Designing a minibinder against an MPN domain-containing protein

The target is an MPN domain-containing protein from the Bacteroidota/Chlorobiota group.

Target sequence: MNFLPLDIDPKAMKAMTDHAETAFPNECCGFFYGSEDGKVRTVTESTEVVNSKEGDQRRRFAISDKDYLHAERHAAREGLTLLGVYHSHPLHPAIPSEHDLAVALPYFSYVIVSVQPEGTAHVRSWQLNEDRQFAEESIVALPDAWRAS

Starting binder sequence: SEEEERKEERSLQAIKFVKEMLTEMKKPLATELFEFYEKVLKKLPADETYNIMSKLYKKMKGIANTIKDEEEKQKALKKALEEAKKEAEKMLQ

A model of the two together, with the target as the first chain:
Amino acid sequence: MNFLPLDIDPKAMKAMTDHAETAFPNECCGFFYGSEDGKVRTVTESTEVVNSKEGDQRRRFAISDKDYLHAERHAAREGLTLLGVYHSHPLHPAIPSEHDLAVALPYFSYVIVSVQPEGTAHVRSWQLNEDRQFAEESIVALPDAWRAS
Amino acid sequence: SEEEERKEERSLQAIKFVKEMLTEMKKPLATELFEFYEKVLKKLPADETYNIMSKLYKKMKGIANTIKDEEEKQKALKKALEEAKKEAEKMLQ
Repeated sequence: MNFLPLDIDPKAMKAMTDHAETAFPNECCGFFYGSEDGKVRTVTESTEVVNSKEGDQRRRFAISDKDYLHAERHAAREGLTLLGVYHSHPLHPAIPSEHDLAVALPYFSYVIVSVQPEGTAHVRSWQLNEDRQFAEESIVALPDAWRAS
Repeated sequence: SEEEERKEERSLQAIKFVKEMLTEMKKPLATELFEFYEKVLKKLPADETYNIMSKLYKKMKGIANTIKDEEEKQKALKKALEEAKKEAEKMLQ
């Protein structure tokens, strides 16, 4: 099965990579939004996840149901579709972990920003296939510097 | 307020139901469910959204417990989703 390519607008890409670089060495996460047609998933906006007070600190993964609800409401207000989640891997490759798989949803694109002290190293994107395993999806016009080899 | 807190809890329960249903579905159907949920969330009050998602969740859980063949299960899940869509359409009129 082939996924539609993910086309991330430069402003949204900058927002995600800036967030990852500013948060380094801590993990960061957020949502991204846009539209989908029969050819491409286009990302036009991203938002950072704001850490909630004590009630949300008990969650096992970075994004709570409350965060998800707020993202859905944001998408609705802007006339966009919630397309996925990004998060960073400080000092680690842009490859999903077992925990990432455990919380993954089949519709979403999962962008992982691998970040080092000198900045963004790689950006990769993943979706669940029909067997509920991550398979990589292509990112349109990804800079060669951020392309893993 | 107490009313706003109740509506927020209903909204969180609806999301929980949707996320659990997505784990039972293969990709074409999962995308269809998610798009349906977004449409309902945008257009209906929190209680109505909860009622639709809760009812659909209970039906889908029953299907998953009784139908072992994966192809038959996905077909039954799709039919349940279509019925929920028709119910939501009536509420939007």

Each mutation's effect is inferred from a prediction of the complex, so structures and outcomes alike are computed rather than measured.

The first candidate sets K42R against the starting design, and predicted binding is a tie. Lys42, in the binder's second helix, rests against the target's Ala76. Arginine instead lies against target Glu72 and hydrogen bonds to its backbone, while binder Glu8 and Ser11 lose their polar links to target Arg73. The gains and losses may cancel, and the starting design remains the running best.

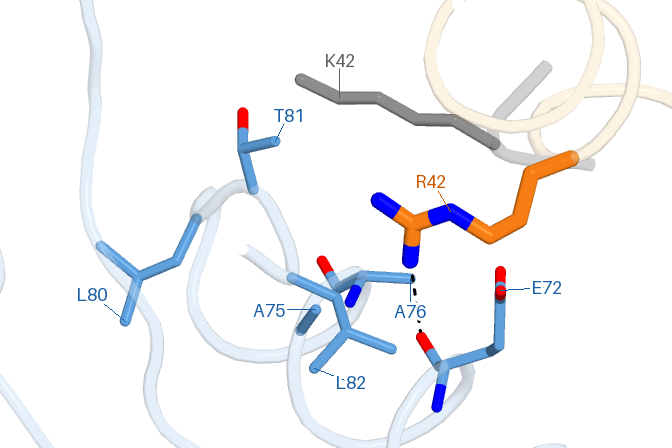
K42R with the old binder laid onto the new pose, showing the old side chain in gray, the new one in orange, and target residues including Glu72, Ala76 and Leu80 in blue. Here and below, any dashes link polar atoms that lie close in one sampled model; some don't hold up in repeat predictions, and the text doesn't count them.

Basically, L12Q pushes predicted binding sharply downward. Leu12, in the binder's first helix, nestles against Asp65, Lys66 and Leu69 of a target helix. With glutamine, the binder cannot be placed reliably, so there are no new contacts to read. A polar amide is probably a poor substitute for leucine against the nonpolar parts of these side chains.

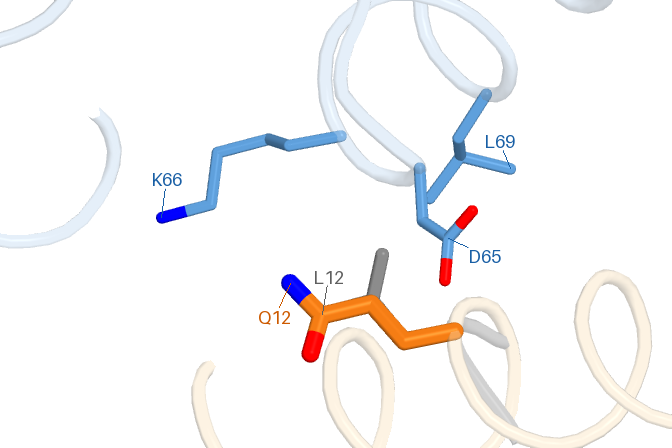
L12Q laid onto the earlier design's pose, beside target Asp65, Lys66 and Leu69.

In silico, K27L, T31S and Y37E together should greatly lower affinity for the target. In the running best, the binder's loop residue Lys27 hydrogen bonds to target Gln127, while its second helix sets Thr31 against target Tyr107 and Tyr37 against target Glu72. The variant has no dependable modelled position. A glutamate at 37 could repel Glu72, but the three mutations cannot be judged separately.

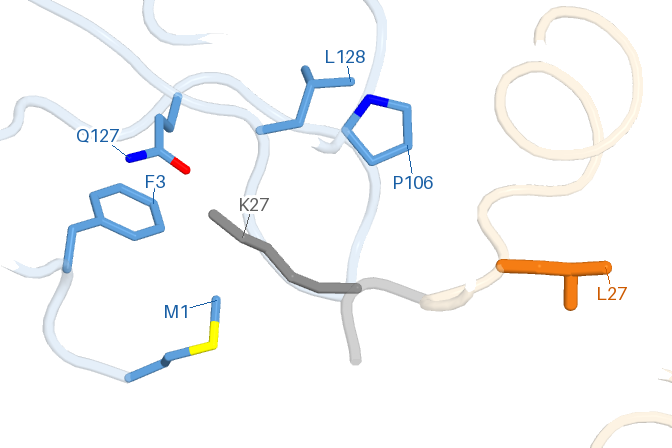
K27L laid onto the earlier design's pose, near target Pro106, Gln127 and Leu128.

E35L with E38K versus the running best: a large predicted advantage to the variant. Both sit in the binder's second helix. Glu35 only grazes target Tyr107, whereas leucine settles against it. Binder Glu38 holds a negative charge close to target Glu72, whereas lysine forms a salt bridge with it and also reaches Tyr107. Turning repulsion into attraction and covering an aromatic ring could both help, though this candidate does not separate them. Both mutations carry forward.

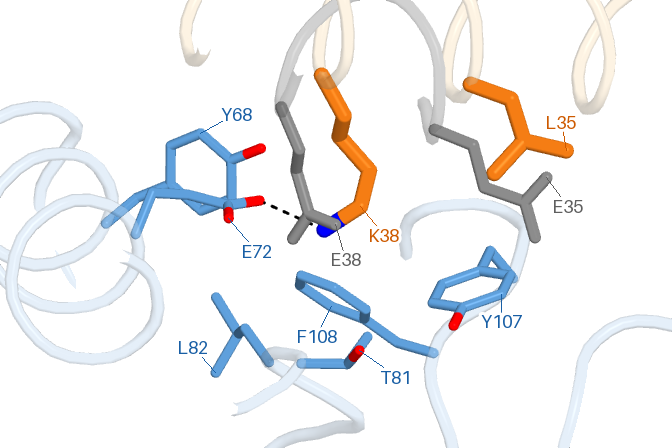
E38K and E35L with target residues including Glu72, Leu82 and Tyr107.

K38Q moves modelled binding downward. Glutamine on the binder still touches target Glu72, and it hydrogen bonds both to that residue and to the backbone of target Leu82. However, it lacks lysine's salt bridge to Glu72 and its contact with target Tyr107. This suggests that neutral hydrogen bonds do not replace lysine's charge and reach, and Lys38 stays.

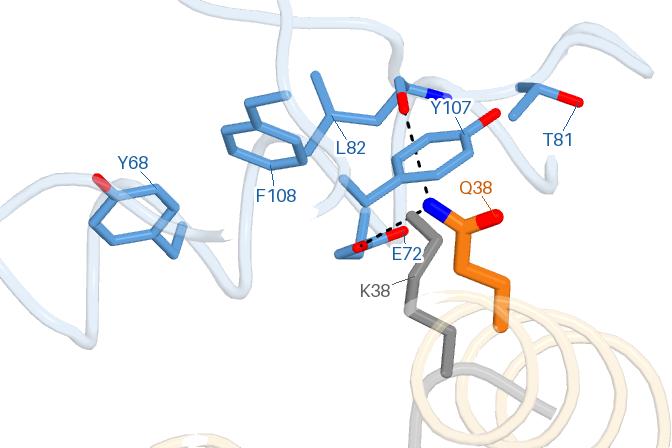
K38Q with target residues including Glu72, Leu82 and Tyr107.

The combination of L12D, L22F and K27R is expected to cut affinity steeply. Beforehand, binder Leu12 meets target Asp65, Lys66 and Leu69, binder Leu22 meets target Pro106, and binder Lys27 lies along the target's Leu128 to Glu130. Afterward, the prediction finds no trustworthy arrangement. Aspartate at 12 is a plausible culprit, since it removes a nonpolar contact and brings a negative charge near Asp65, but the other mutations may contribute.

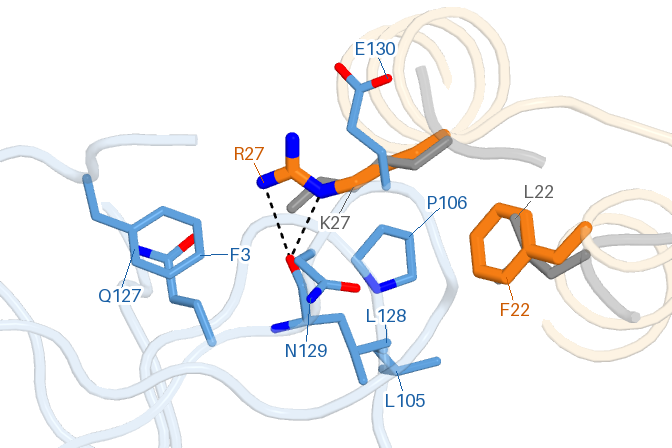
K27R and L22F with target residues including Leu105, Pro106, Leu128 and Glu130.

K19N versus the running best: a wide advantage to the running best in predicted binding. Lys19, in the binder's first helix, forms a salt bridge with target Asp65 and leans on target Leu105. The shorter, neutral asparagine manages only a hydrogen bond to Asp65, and binder Ile15 loses touch with that same residue. Lysine seems to do two jobs here, pairing charges with its tip and making nonpolar contact with its stem.

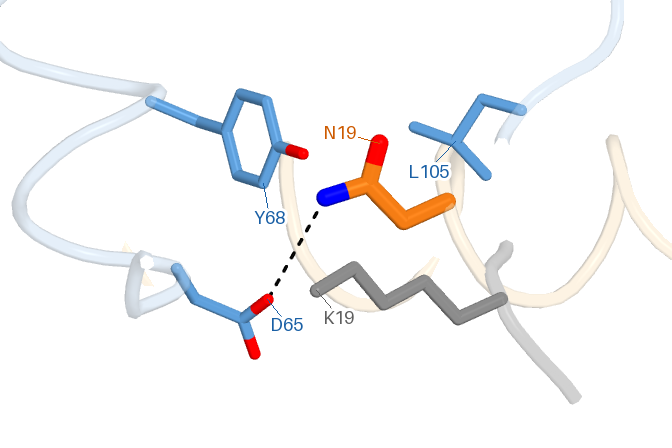
K19N with target Asp65, Tyr68 and Leu105.

Together, L12W, I15H and K27Q drive predicted binding far downward. Tryptophan at binder position 12 keeps target Asp65 and Lys66 but loses Leu69. Histidine at 15 keeps isoleucine's contacts with target Asp65 and Tyr68 and adds Leu69. In the binder's loop, glutamine touches only target Glu130, giving up lysine's hydrogen bond to the Leu128 backbone. Binder Phe34 and Tyr37 also part from target Tyr68. Two new rings may disturb the fit against the target helix, although no single mutation can be blamed.

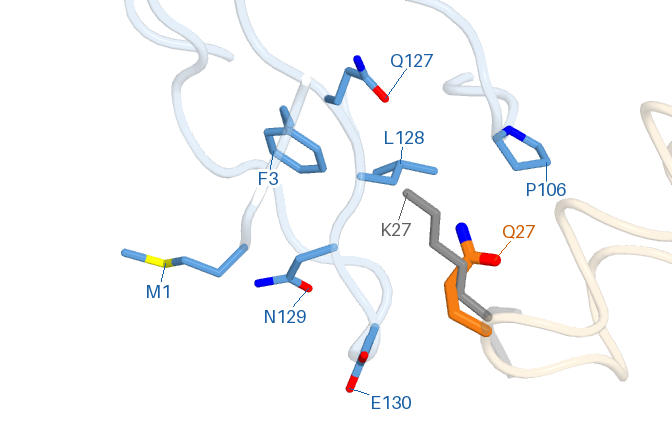
K27Q with target residues including Gln127, Leu128, Asn129 and Glu130.

In silico, L22F alone should lower affinity substantially. Leu22, in the binder's first helix, touches target Pro106. Phenylalanine keeps that contact and adds target Leu105 and a backbone hydrogen bond with Arg132. Meanwhile, binder Phe34 loses Leu105 and Pro106, and binder Lys38 loses target Tyr107. The larger ring may be crowding the second helix away from this target loop, gaining its own contacts at its neighbors' expense.

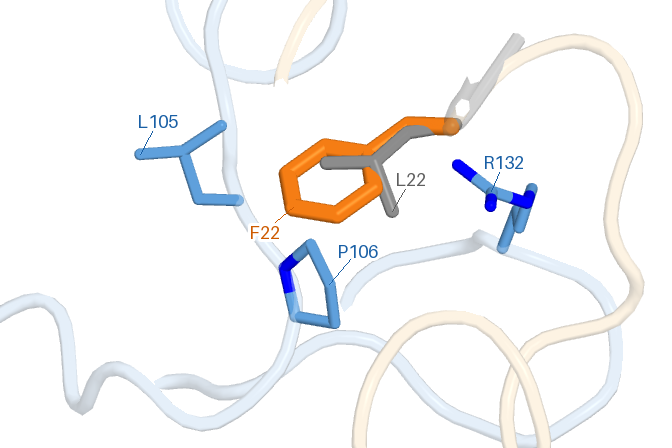
L22F with target Leu105, Pro106 and Arg132.

L22Q against the running best comes out about even in predicted binding. Glutamine rests on target Pro106 just as leucine does, and contacts elsewhere reshuffle, with binder Ala30 gaining Pro106 as binder Phe34 loses it. Read alongside L22F, this suggests that position 22 accepts polarity more readily than aromatic bulk. The running best keeps Leu22.

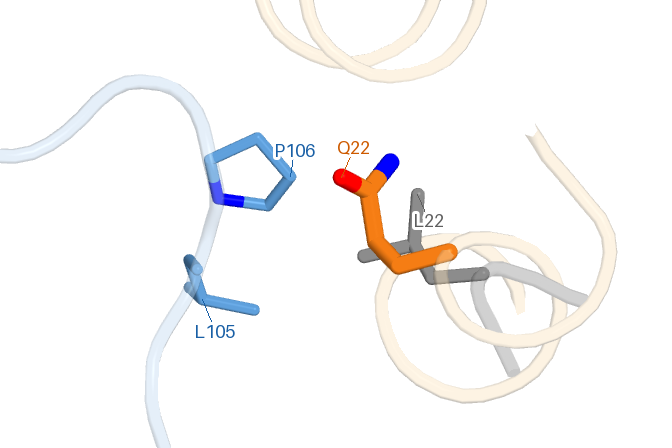
L22Q with target Leu105 and Pro106.

Basically, L41F pushes predicted binding upward. Leu41, in the binder's second helix, lies against target Leu69 and Glu72, and phenylalanine extends that footprint to Arg73. Binder Lys38 gains a hydrogen bond to the backbone of target Leu82, while binder Ser11 trades its hydrogen bond to Arg73 for contact with Leu69. Broader coverage of the target helix may explain the gain, and this candidate becomes the running best.

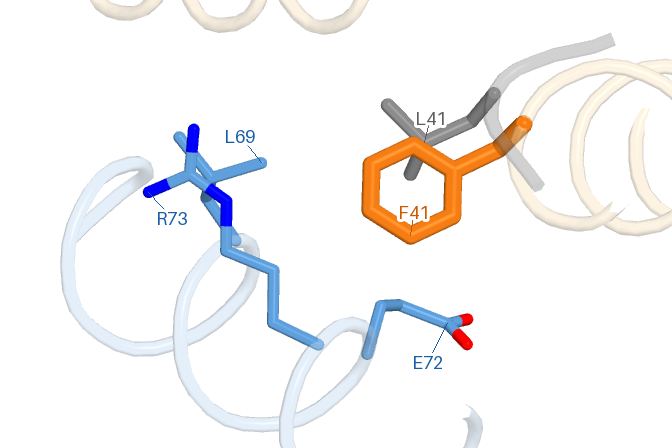
L41F with target Leu69, Glu72 and Arg73.

S11Y is computed to weaken affinity by a large margin. In the binder's first helix, serine and tyrosine both touch target Leu69, and elsewhere binder Phe34 loses target Pro106. The contacts do not explain so large a drop, though the ring may simply be too bulky here. Ser11 stays.

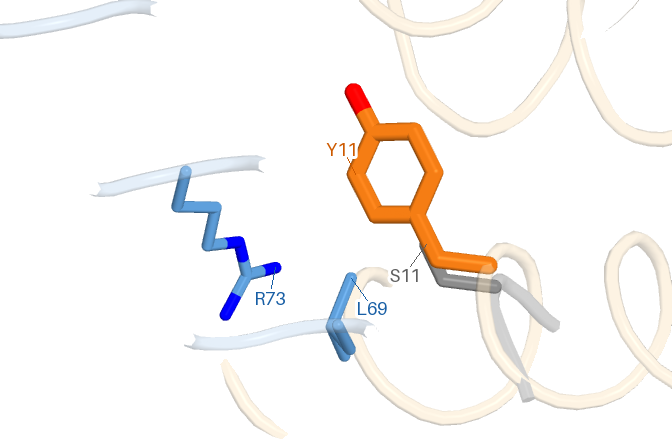
S11Y with target Leu69 and Arg73.

K27G, F41L and K42R versus the running best: predicted advantage to the variant. Glycine in the binder's loop gives up lysine's hydrogen bond to the backbone of target Leu128 and hardly reaches Glu130, which binder Pro28 now contacts. Returning to leucine at 41 keeps target Leu69 and Glu72 but drops Arg73. Binder Lys42 has no steady partner, whereas arginine lies on target Ala76 and hydrogen bonds to the backbone of Leu80. That bond or a more flexible loop could help. Still, K42R alone ties in the starting design and F41L undoes an earlier gain, so the credit belongs to the combination. All three carry forward.

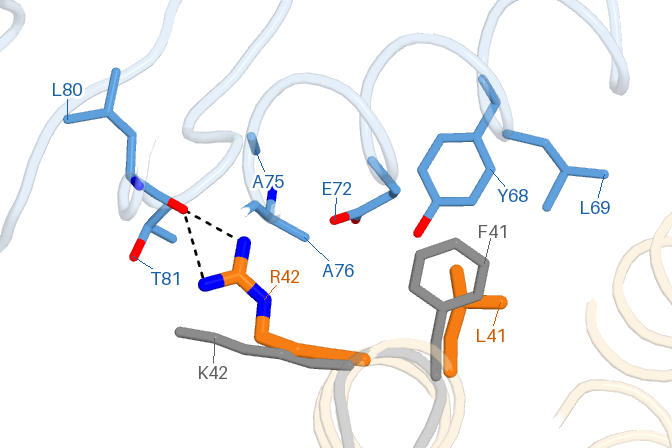
F41L and K42R with target residues including Leu69, Glu72, Ala76 and Leu80.

As a set, T31K, F34I and K38R send modelled binding downward. Binder Thr31 only brushes target Pro106, while lysine there reaches Tyr107. Arginine at 38 keeps lysine's partners and adds a hydrogen bond to target Tyr107. But where binder Phe34 spans target Tyr68, Leu105, Pro106 and Phe108, isoleucine meets just Tyr107 and Phe108, and binder Leu35 loses Tyr107. Losing the ring that links the target's helix and loop may outweigh the additions, although that mutation is not tested alone.

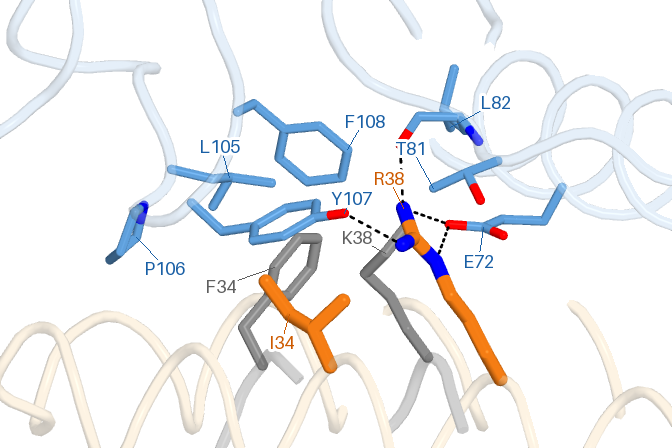
K38R and F34I with target residues including Glu72, Leu82, Tyr107 and Phe108.

In silico, F34R with R42K should lower affinity severely. Arginine at binder position 34 forms a salt bridge with target Glu72, hydrogen bonds to the Leu82 backbone and touches Tyr107 and Phe108, but it abandons phenylalanine's contacts with Tyr68, Leu105 and Pro106. Lysine at 42 loses the bond to target Leu80 and scarcely reaches Ala76. The binder shifts, and its Leu12 and Ile15 come away from target Asp65. New polar bonds apparently cannot make up for what the pair removes.

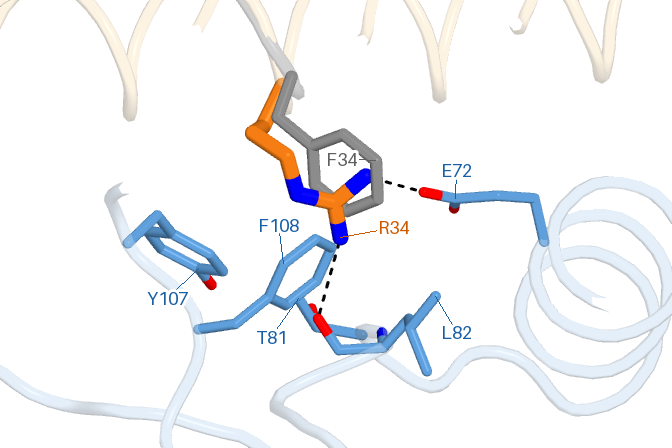
F34R with the old binder laid onto the new pose, near target Glu72, Leu82, Tyr107 and Phe108.

The best design overall is the candidate made with K27G, F41L and K42R. It differs from the start by K27G, E35L, E38K and K42R, has a confidently modelled interface, and is predicted to bind far better.

Final binder sequence: SEEEERKEERSLQAIKFVKEMLTEMKGPLATELFLFYKKVLRKLPADETYNIMSKLYKKMKGIANTIKDEEEKQKALKKALEEAKKEAEKMLQ

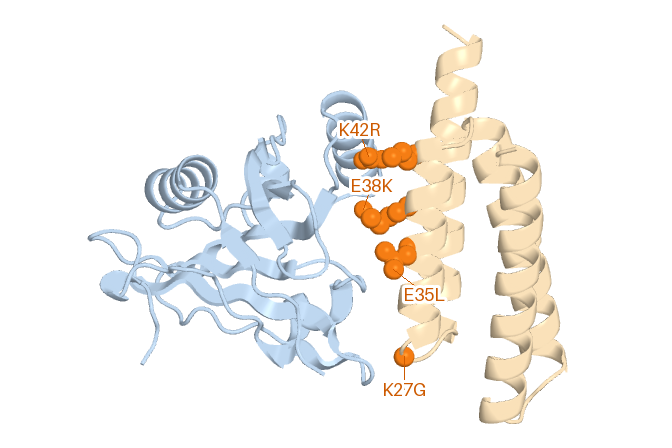
The whole final complex, with the target in pale blue, the binder in pale orange and the side chains that differ from the start as orange spheres.

The predictions favor a binder whose two helices cover the target's helix from Asp65 to Ala76 and its loop from Leu105 to Phe108. On the binder's first helix, that means leucine at 12 against target Leu69 and a long, positive lysine at 19 paired with target Asp65. Binder Ile15 on target Tyr68 and binder Glu8 opposite target Arg73 round out that face, and position 22 can present either leucine or glutamine to target Pro106.

On the binder's second helix, the favored set is an aromatic Phe34 between the target's helix and loop, a nonpolar Leu35 on target Tyr107, Tyr37 on target Tyr68, and a positive Lys38 facing target Glu72. Position 41 suits a hydrophobic side chain. Phenylalanine does better as a single mutation, while the best design combines leucine there with glycine at 27 and an arginine at 42 that reaches the target's backbone.

The predictions argue against a polar residue at binder position 12, neutral amides in place of the lysines at 19 and 38, and bulky rings at 11 or 22. With less certainty, because the evidence comes from combined mutations, they also disfavor replacing the binder's Phe34 or placing acidic side chains near the target's Glu72.